# Reading an Interface Residue by Residue: A Minibinder Against a DUF1330 Protein

The target is a DUF1330 domain-containing protein from bacteria, a family named for a domain of unknown function.

Target sequence: MPAYIVFMREKTLDPSELETYWEKVKGTLDGHQLKVLAAYGKHLTLEGPAVEGVVIAEFPTFAEASDWYESPAYQQAAQHRHNGAIYRGLIVEGL

The site combines helix, strand and loop. Target helical residues Tyr69, Glu70, Pro72, Gln75, Gln76, Gln79, His82 and Asn83 form much of it, with strand residues Glu10, Lys11, Ile86, Tyr87 and Arg88 alongside. It is largely polar, with acidic spots at Glu10 and Glu70 and a few greasier patches.

The binder is an 86-residue minibinder that meets this surface with two helices and the loop between them.

Starting design: SLKEELAKIVWKQIRKLSRMTQPLRREFVEDEEKAEKIKAIAKLVMKTIGKAIEIEEAKEEDIEKPLKEALAGLIEIEELLKKVAQ

Co-folded model of the target and the binder:
């Protein structure tokens, strides 16, 4: 069963830190199988507080999504994302 | 190996403590004093990640120093997180 990582950016705090994250995150993908399904495209908030944008990434399994998120390389890059913006993130198993 | 097992333990704690900072960032985004303390915690997390990488790259005989520094960092991060959350 595939799995999806969903990142919703709620509020940008430091755009330069987000730029650093975007540069570093590219290197974290080596050795991981993922497909970016959405990356800050057009969105409409239907219920609850508005968000600035959404990223959705598909992984072959829940374990592989967790492995990427927990990888040393991603965790190092992710500190810049945390400094740069408030996000809500989750992994969900697909059908 | 012992090095690999110790590195796994350190990374597990880094991920746990990093996740604990996220709700505090949201809760205190408008509290300048607490927001500055959270930034200081984030710098310690980054430094501790650096020590975890040093453990992974070091020879087994050379891990004591970066391991002690990583553990000290984890302890300090947890204590600071508790204070901010009060």
């Amino acid at each position: 069963m595939p799995a999806y990582i969903v990142f919703m950016r709620e509020k940008t705090l430091d755009p330069s830190e987000l730029e650093t994250y975007w540069e570093k995150v590219k290197g974290t993908l080596d050795g991981h199988q993922l497909k970016v399904l959405a990356a800050y495209g057009k969105h409409l908030t239907l219920e609850g507080p508005a968000v600035e944008g959404v990223v959705i990434a598909e992984f072959p399994t829940f374990a592989e999504a967790s492995d990427w998120y927990e990888s040393p390389a991603y965790q190092q890059a992710a500190q810049h994302r945390h400094n740069g913006a408030i996000y809500r993130g989750l992994i969900v198993e697909g059908l | 190996s012992l090095k690999e097992e110790l590195a796994k333990i350190v990374w597990k704690q880094i991920r746990k403590l990093s996740r604990m900072t996220q709700p505090l960032r949201r809760e205190f985004v408008e509290d300048e004093e607490k927001a500055e303390k959270i930034k200081a915690i984030a710098k310690l997390v980054m430094k501790t990640i650096g020590k975890a990488i040093e453990i992974e790259e070091a020879k087994e005989e050379d891990i004591e120093k970066p391991l002690k520094e990583a553990l000290a960092g984890l302890i300090e991060i947890e204590e600071l997180l508790k204070k901010v959350a009060q």

In helix 1, binder Trp11 covers target Pro72, Arg15 pairs with Glu70, Arg25 holds His82 and Asn83, and Arg26 pairs with Glu10. In helix 2, Val45, Met46 and Ile49 lie against Gln76 and Gln79. Every structure and every outcome here is computed; no experiment stands behind any of them.

Each round tries a mutation on the current lead, which changes only when a variant is predicted to be better.

## Round 1: Arg26Glu

The predicted verdict on Arg26Glu is sharply reduced binding. Arg26, in binder helix 1, forms a salt bridge with target Glu10, rests against Ile86 and hydrogen-bonds to the backbone of Tyr87. With Glu26, the model finds no placement it trusts, so there are no new contacts to read. A likely reason is charge: glutamate would set a negative group near the target's own Glu10. The starting design remains the current lead.

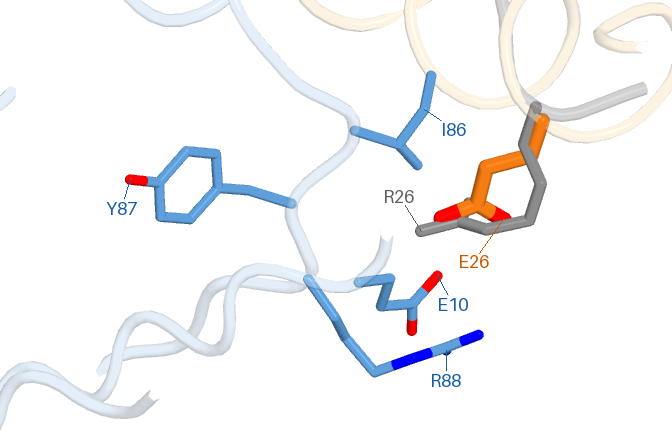
Arg26Glu, with the old side chain in gray, the new one in orange and target residues Glu10, Ile86, Tyr87 and Arg88 in blue. In every panel, a dashed line is a polar contact in that particular model; some don't hold up in repeat predictions, and the text doesn't count them.

## Round 2: Met46Pro

Met46Pro versus the current lead: far stronger, by prediction. Met46, in binder helix 2, touches target Gln79. Pro46 keeps that contact, adds Gln76, and makes a hydrogen bond to Gln76 through its own backbone. Elsewhere, Trp11 extends to Ser71 and Gln75, and Arg15 gains a hydrogen bond to Gln75, while Ser18 loses its bond to Gln79. The broader contact probably helps, though it does not clearly account for so large a gain. Pro46 is carried forward in the new lead.

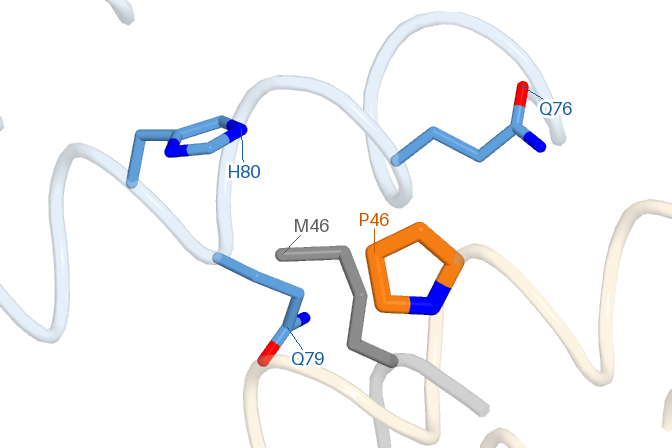
Met46Pro beside target residues Gln76, Gln79 and His80.

## Round 3: Arg19Glu

For binding to the target, Arg19Glu is predicted to be detrimental, by a plain margin. Arg19, in helix 1, forms a salt bridge with target Glu70. Glu19 loses it and only grazes Tyr69. New hydrogen bonds from Ser18 to Gln79 and from Arg25 to the backbone of His82 do not make up the difference. The likely problem is like charge, a glutamate facing the target's glutamate. Arg19 stays in the lead.

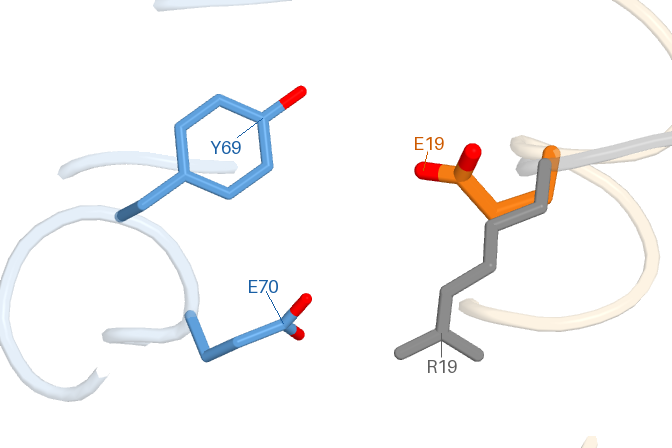
Arg19Glu beside target residues Tyr69 and Glu70.

## Round 4: Arg15Tyr + Ala42Leu

For Arg15Tyr + Ala42Leu, the model expects binding to fall steeply. Arg15, in helix 1, pairs with target Glu70 and both hydrogen-bonds to and lies against Gln75. Ala42, in helix 2, sits at the edge of Gln79 and Asn83. The variant has no reliable predicted placement, so its contacts are unknown. Tyrosine lacks the positive charge that suits Glu70, which may contribute, but the two mutations cannot be separated. The lead is unchanged.

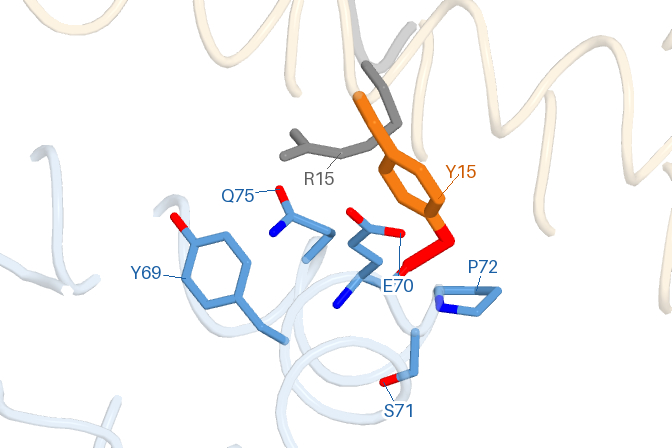
Arg15Tyr beside target residues Tyr69, Glu70, Ser71, Pro72 and Gln75.

## Round 5: Arg19His + Ala42Ser

The predicted verdict on Arg19His + Ala42Ser is essentially unchanged binding. His19 gives up the salt bridge to target Glu70 and finds no lasting partner, while Ser42 gains a hydrogen bond to Asn83. The new polar contact may offset the lost one, but the pair leaves this open. Set beside Arg19Glu, the result suggests that an acidic residue at position 19 is worse than simply losing the salt bridge. Neither mutation is carried forward.

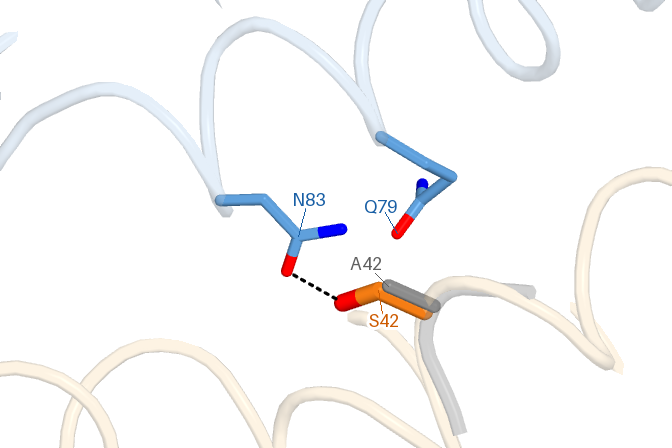
Ala42Ser beside target residues Gln79 and Asn83.

## Round 6: Arg26Lys + Lys39Met

Arg26Lys + Lys39Met versus the current lead: far weaker, by prediction. Arg26 again starts with its salt bridge to target Glu10, its contact with Ile86 and its hydrogen bond to the Tyr87 backbone. Lys39, in helix 2, lies at the margin of Asn83. The model gives no dependable placement for the variant. Lys26 keeps the positive charge, so charge alone may not be enough here, but Met39 arrives at the same time and could share the blame. The lead stands.

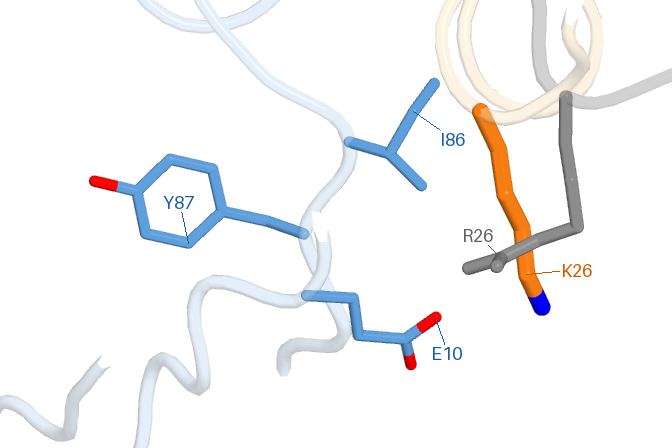
Arg26Lys, with the variant laid onto the earlier design's pose, beside target residues Glu10, Ile86 and Tyr87.

## Round 7: Trp11Lys

For binding to the target, Trp11Lys is predicted to be strongly detrimental. Trp11, in helix 1, spreads over target Glu70, Ser71, Pro72 and Gln75. Lys11 holds none of them, and the whole binder shifts. Arg15 loses Gln75 and Gln22 loses His82; new contacts from Pro46 to Gln75 and Ile53 to Pro72 are small compensation. The likely loss is tryptophan's broad aromatic surface, which lysine cannot replace. Trp11 stays.

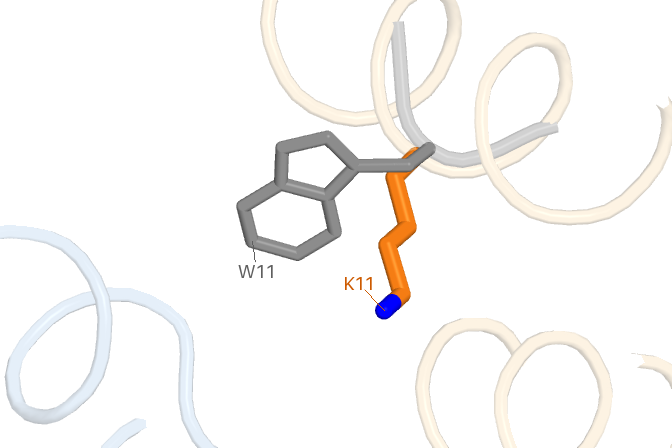
Trp11Lys, with the old binder laid onto the new pose and no target residue close enough to be drawn.

## Round 8: Arg25Lys

For Arg25Lys, the model expects binding to fall steeply. In the lead, Arg25 of helix 1 hydrogen-bonds to target Gln79 and Asn83 and lies against His82. Lys25 keeps His82, with a hydrogen bond to its backbone, but loses the other two. Arginine can form more hydrogen bonds than lysine, a probable factor. Still, Ser18, Ala42 and Ile53 all gain contacts, so the size of the drop is not fully explained. Arg25 remains.

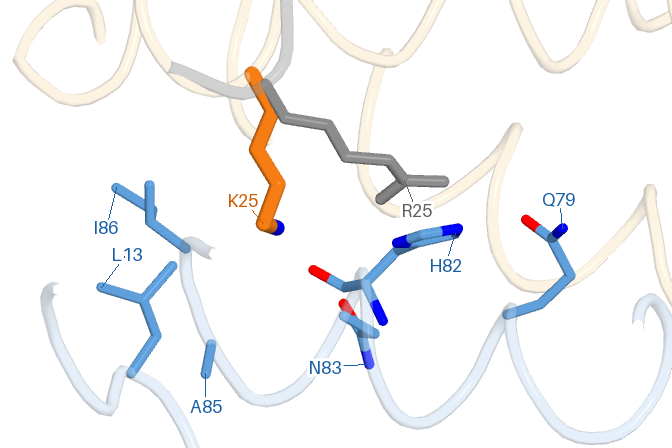
Arg25Lys beside target residues Leu13, Gln79, His82, Asn83, Ala85 and Ile86.

## Round 9: Gly50Ala

The predicted verdict on Gly50Ala is essentially unchanged binding. Gly50, in helix 2, lies at the fringe of target Gln76, and Ala50 does the same. The mutation adds only a methyl group, which seems too small to alter the contact. The lead keeps Gly50.

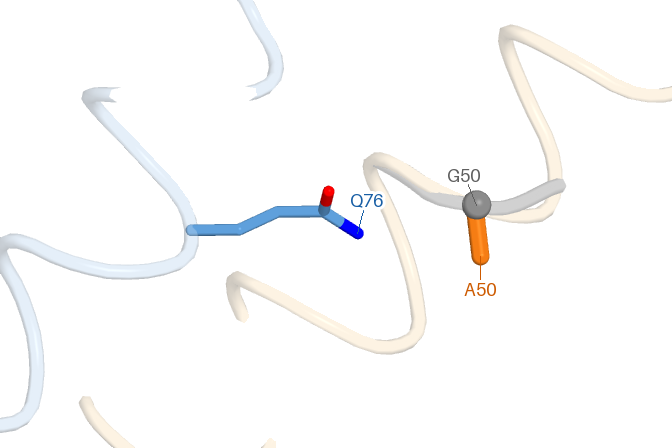
Gly50Ala beside target residue Gln76.

## Round 10: Ala35Arg

Ala35Arg versus the current lead: stronger, by prediction. Ala35, near the start of helix 2, has no steady contact with the target. Arg35 lies against target Leu13. The longer side chain probably reaches a surface that alanine is too short to touch. Arg35 joins Pro46 in the new lead.

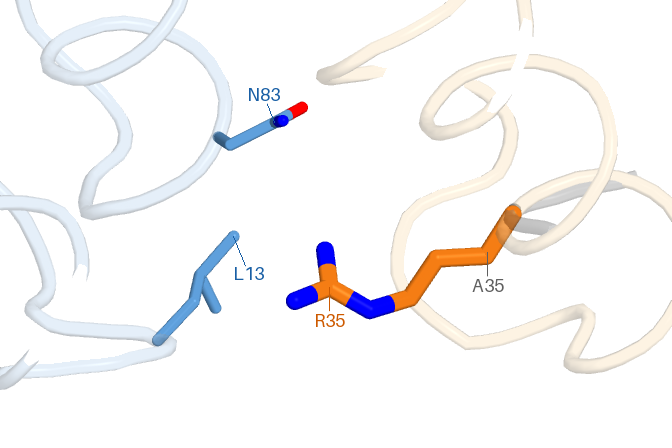
Ala35Arg beside target residues Leu13 and Asn83.

## Round 11: Lys37Gln + Pro46Glu

For binding to the target, Lys37Gln + Pro46Glu is predicted to be beneficial, by a plain margin. Position 37 has no steady target contact before or after. Glu46 keeps the backbone hydrogen bond to target Gln76, gives up Gln79, and adds a salt bridge with Lys24 and a hydrogen bond to His80. Opposite charges make Glu46 the likelier contributor, but the two mutations are never tested apart. Both enter the new lead, alongside Arg35.

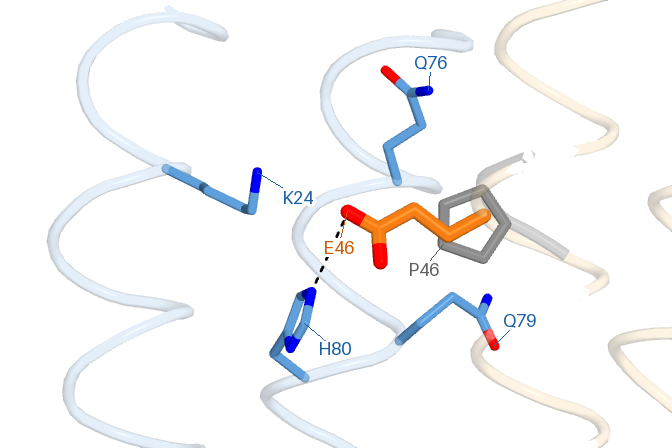
Pro46Glu beside target residues Lys24, Gln76, Gln79 and His80.

## Round 12: Glu46Asp

For Glu46Asp, the model expects binding to hold about level. Asp46 loses Glu46's salt bridge with target Lys24 and its contacts with His80. It keeps the backbone hydrogen bond to Gln76 and adds one from its side chain. Aspartate is shorter, which may explain the change of partners. The even result suggests that the Lys24 bridge is not indispensable. Glu46 stays in the lead.

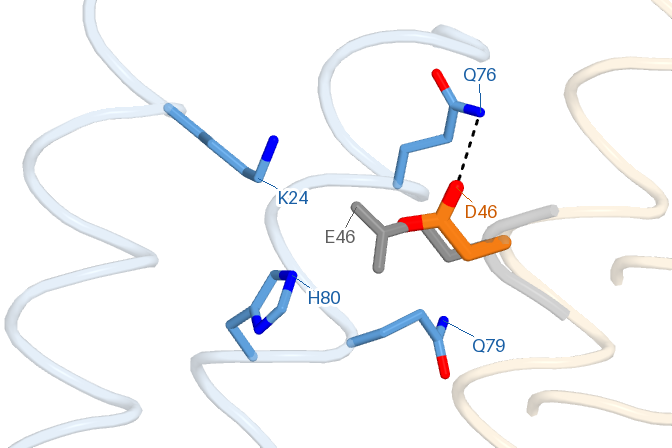
Glu46Asp beside target residues Lys24, Gln76, Gln79 and His80.

## Round 13: Arg15Leu + Arg25Tyr

The predicted verdict on Arg15Leu + Arg25Tyr is sharply reduced binding. Arg15 loses its links to target Glu70 and Gln75, and Arg25 its links to His82 and Asn83. The binder moves: Leu15 now meets target Glu23, Tyr25 meets Pro15, and binder Glu30 loses its salt bridge with Lys11. Removing two positive charges from a site with acidic spots is a plausible cause, though neither mutation can be blamed alone. Both arginines remain.

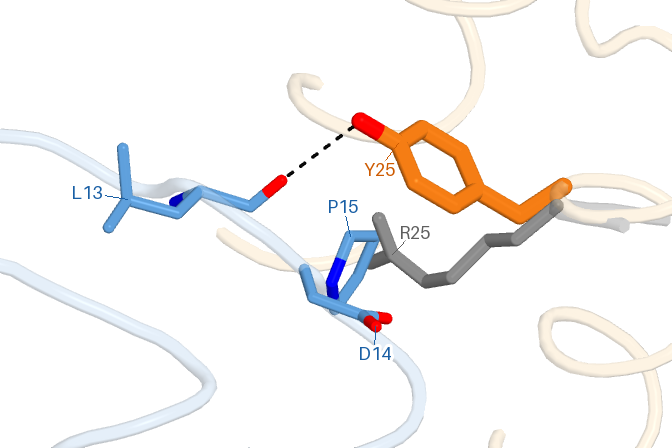
Arg25Tyr, with the old binder laid onto the new pose, beside target residues Leu13, Asp14 and Pro15.

## Round 14: Arg19Gly + Arg25Lys

Arg19Gly + Arg25Lys versus the current lead: far weaker, by prediction. Gly19 drops the salt bridge with target Glu70. Lys25 hydrogen-bonds to the backbones of His82 and Ala85 and touches Ile86, but loses Asn83. Arg25Lys alone is also predicted to be much worse in an earlier lead, so it may account for much of this fall; the share due to Gly19 is unknown. The lead is unchanged.

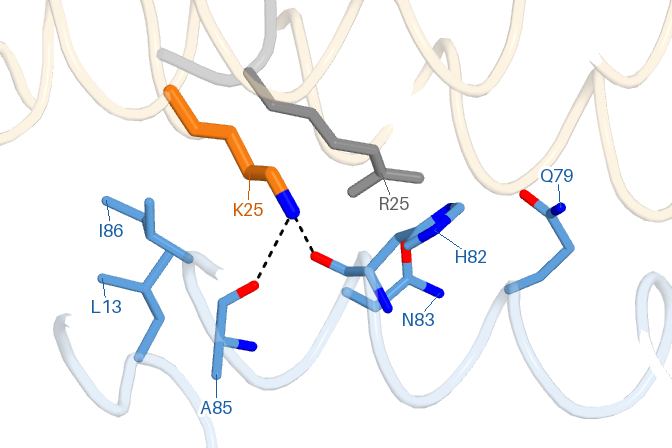
Arg25Lys beside target residues Leu13, Gln79, His82, Asn83, Ala85 and Ile86.

## Round 15: Val45Leu

For binding to the target, Val45Leu is predicted to be strongly detrimental. Val45, in helix 2, sits snugly against target Gln79, while Leu45 only skims it. Lys39 also loses its contact with Asn83, though Gln22 gains a hydrogen bond to His82. The larger leucine may fit poorly, but these modest changes do not explain so large a drop. Val45 stays.

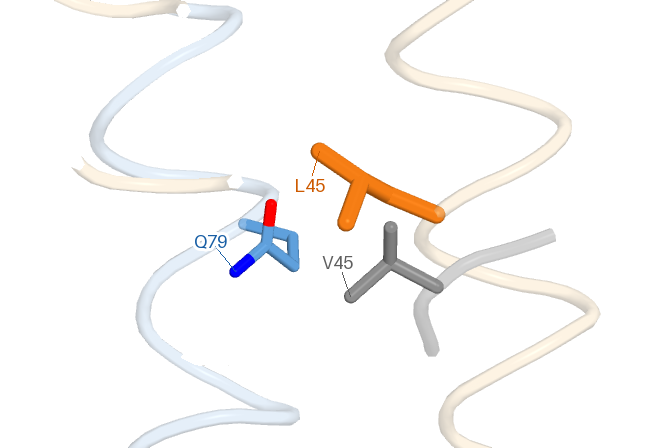
Val45Leu beside target residue Gln79.

## Round 16: Val29Ile

For Val29Ile, the model expects binding to hold about level. Val29, in the loop between the helices, touches target Leu13 and Ile86, and Ile29 touches the same two. Both side chains are greasy and similar in size, which fits the even result. Val29 is kept.

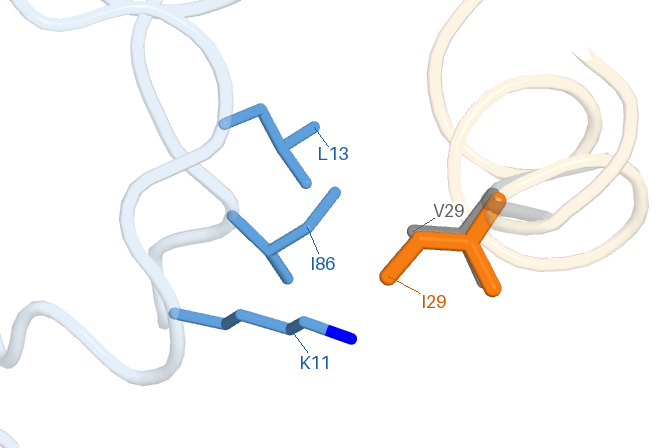
Val29Ile beside target residues Lys11, Leu13 and Ile86.

## Round 17: Lys16Ala + Glu57Lys

The predicted verdict on Lys16Ala + Glu57Lys is essentially unchanged binding. Neither position, one in each helix, has a steady target contact before or after. With no interface role to lose, little change is unsurprising. The lead keeps Lys16 and Glu57.

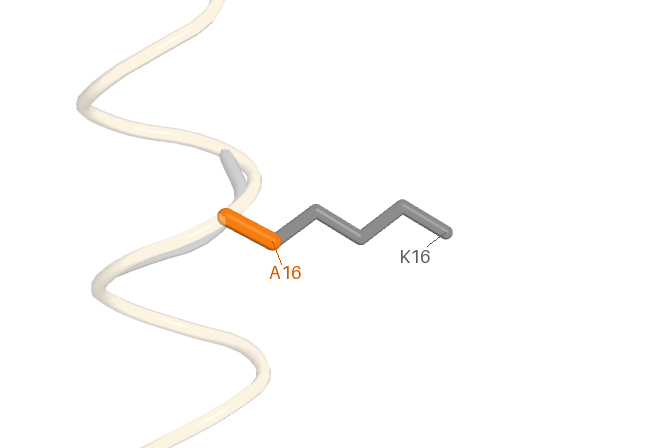
Lys16Ala, with no target residue close enough to be drawn.

## Round 18: Ser18His + Glu46His

Ser18His + Glu46His versus the current lead: far weaker, by prediction. Ser18 starts with a hydrogen bond to target Gln79, and Glu46 with its links to Lys24, Gln76 and His80. The model offers no trustworthy placement for the variant. Histidine is bulkier than serine and lacks glutamate's negative charge, so either change could hurt, and the contacts cannot say which does. The lead stands.

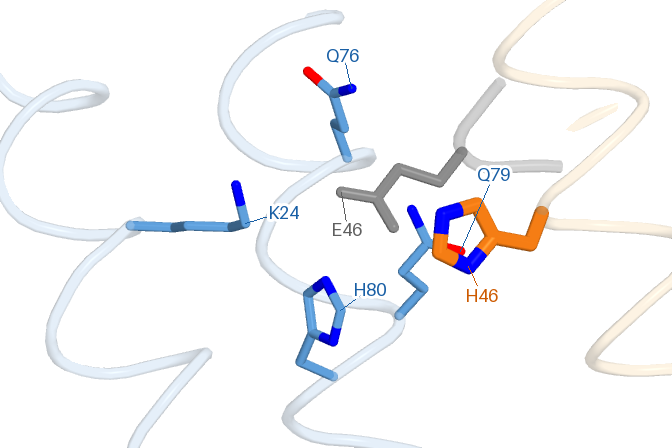
Glu46His beside target residues Lys24, Gln76, Gln79 and His80.

## The final design

The overall best is the lead from Round 11: the starting design with Ala35Arg, Lys37Gln and Met46Glu, the last reached by way of proline. It is predicted to bind far better than the start.

Final design: SLKEELAKIVWKQIRKLSRMTQPLRREFVEDEEKREQIKAIAKLVEKTIGKAIEIEEAKEEDIEKPLKEALAGLIEIEELLKKVAQ

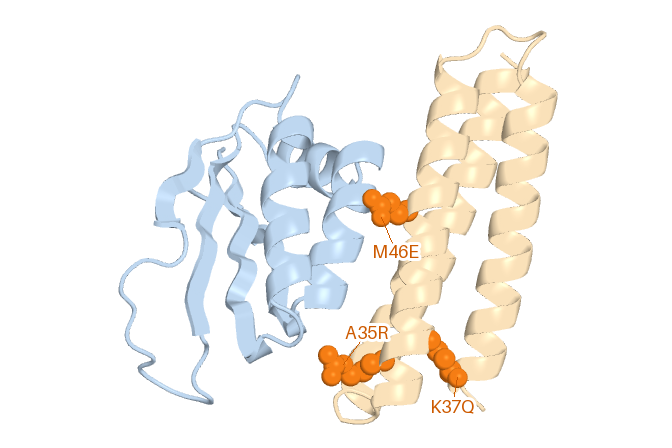
The whole final complex, with the target in pale blue, the binder in pale orange and the side chains that differ from the start as orange spheres.

## What this target wants from a binder

The predictions favor a broad aromatic side chain at position 11, over target Pro72 and its neighbors; lysine there is costly. They favor arginine at position 25, by His82 and Asn83, where even lysine does badly.

Arginine also looks best at positions 15 and 26, facing target Glu70 and Glu10. Glutamate at 26 is clearly disfavored, but the other replacements at these two positions were tested only in pairs. Position 19 is more forgiving, provided it is not acidic.

On helix 2, the predictions favor valine over leucine at 45, and a long side chain at 35 that reaches Leu13. At 46, proline improves on methionine, and an acidic residue looks better still, with glutamate and aspartate about equal; the step to glutamate came with Lys37Gln, so its own share is uncertain. Position 29 accepts either valine or isoleucine.

Above all, the predictions advise against placing negative charge beside Glu10 or Glu70, and against giving up the tryptophan and arginine contacts of helix 1. Positions that do not touch the target offer little to gain or lose.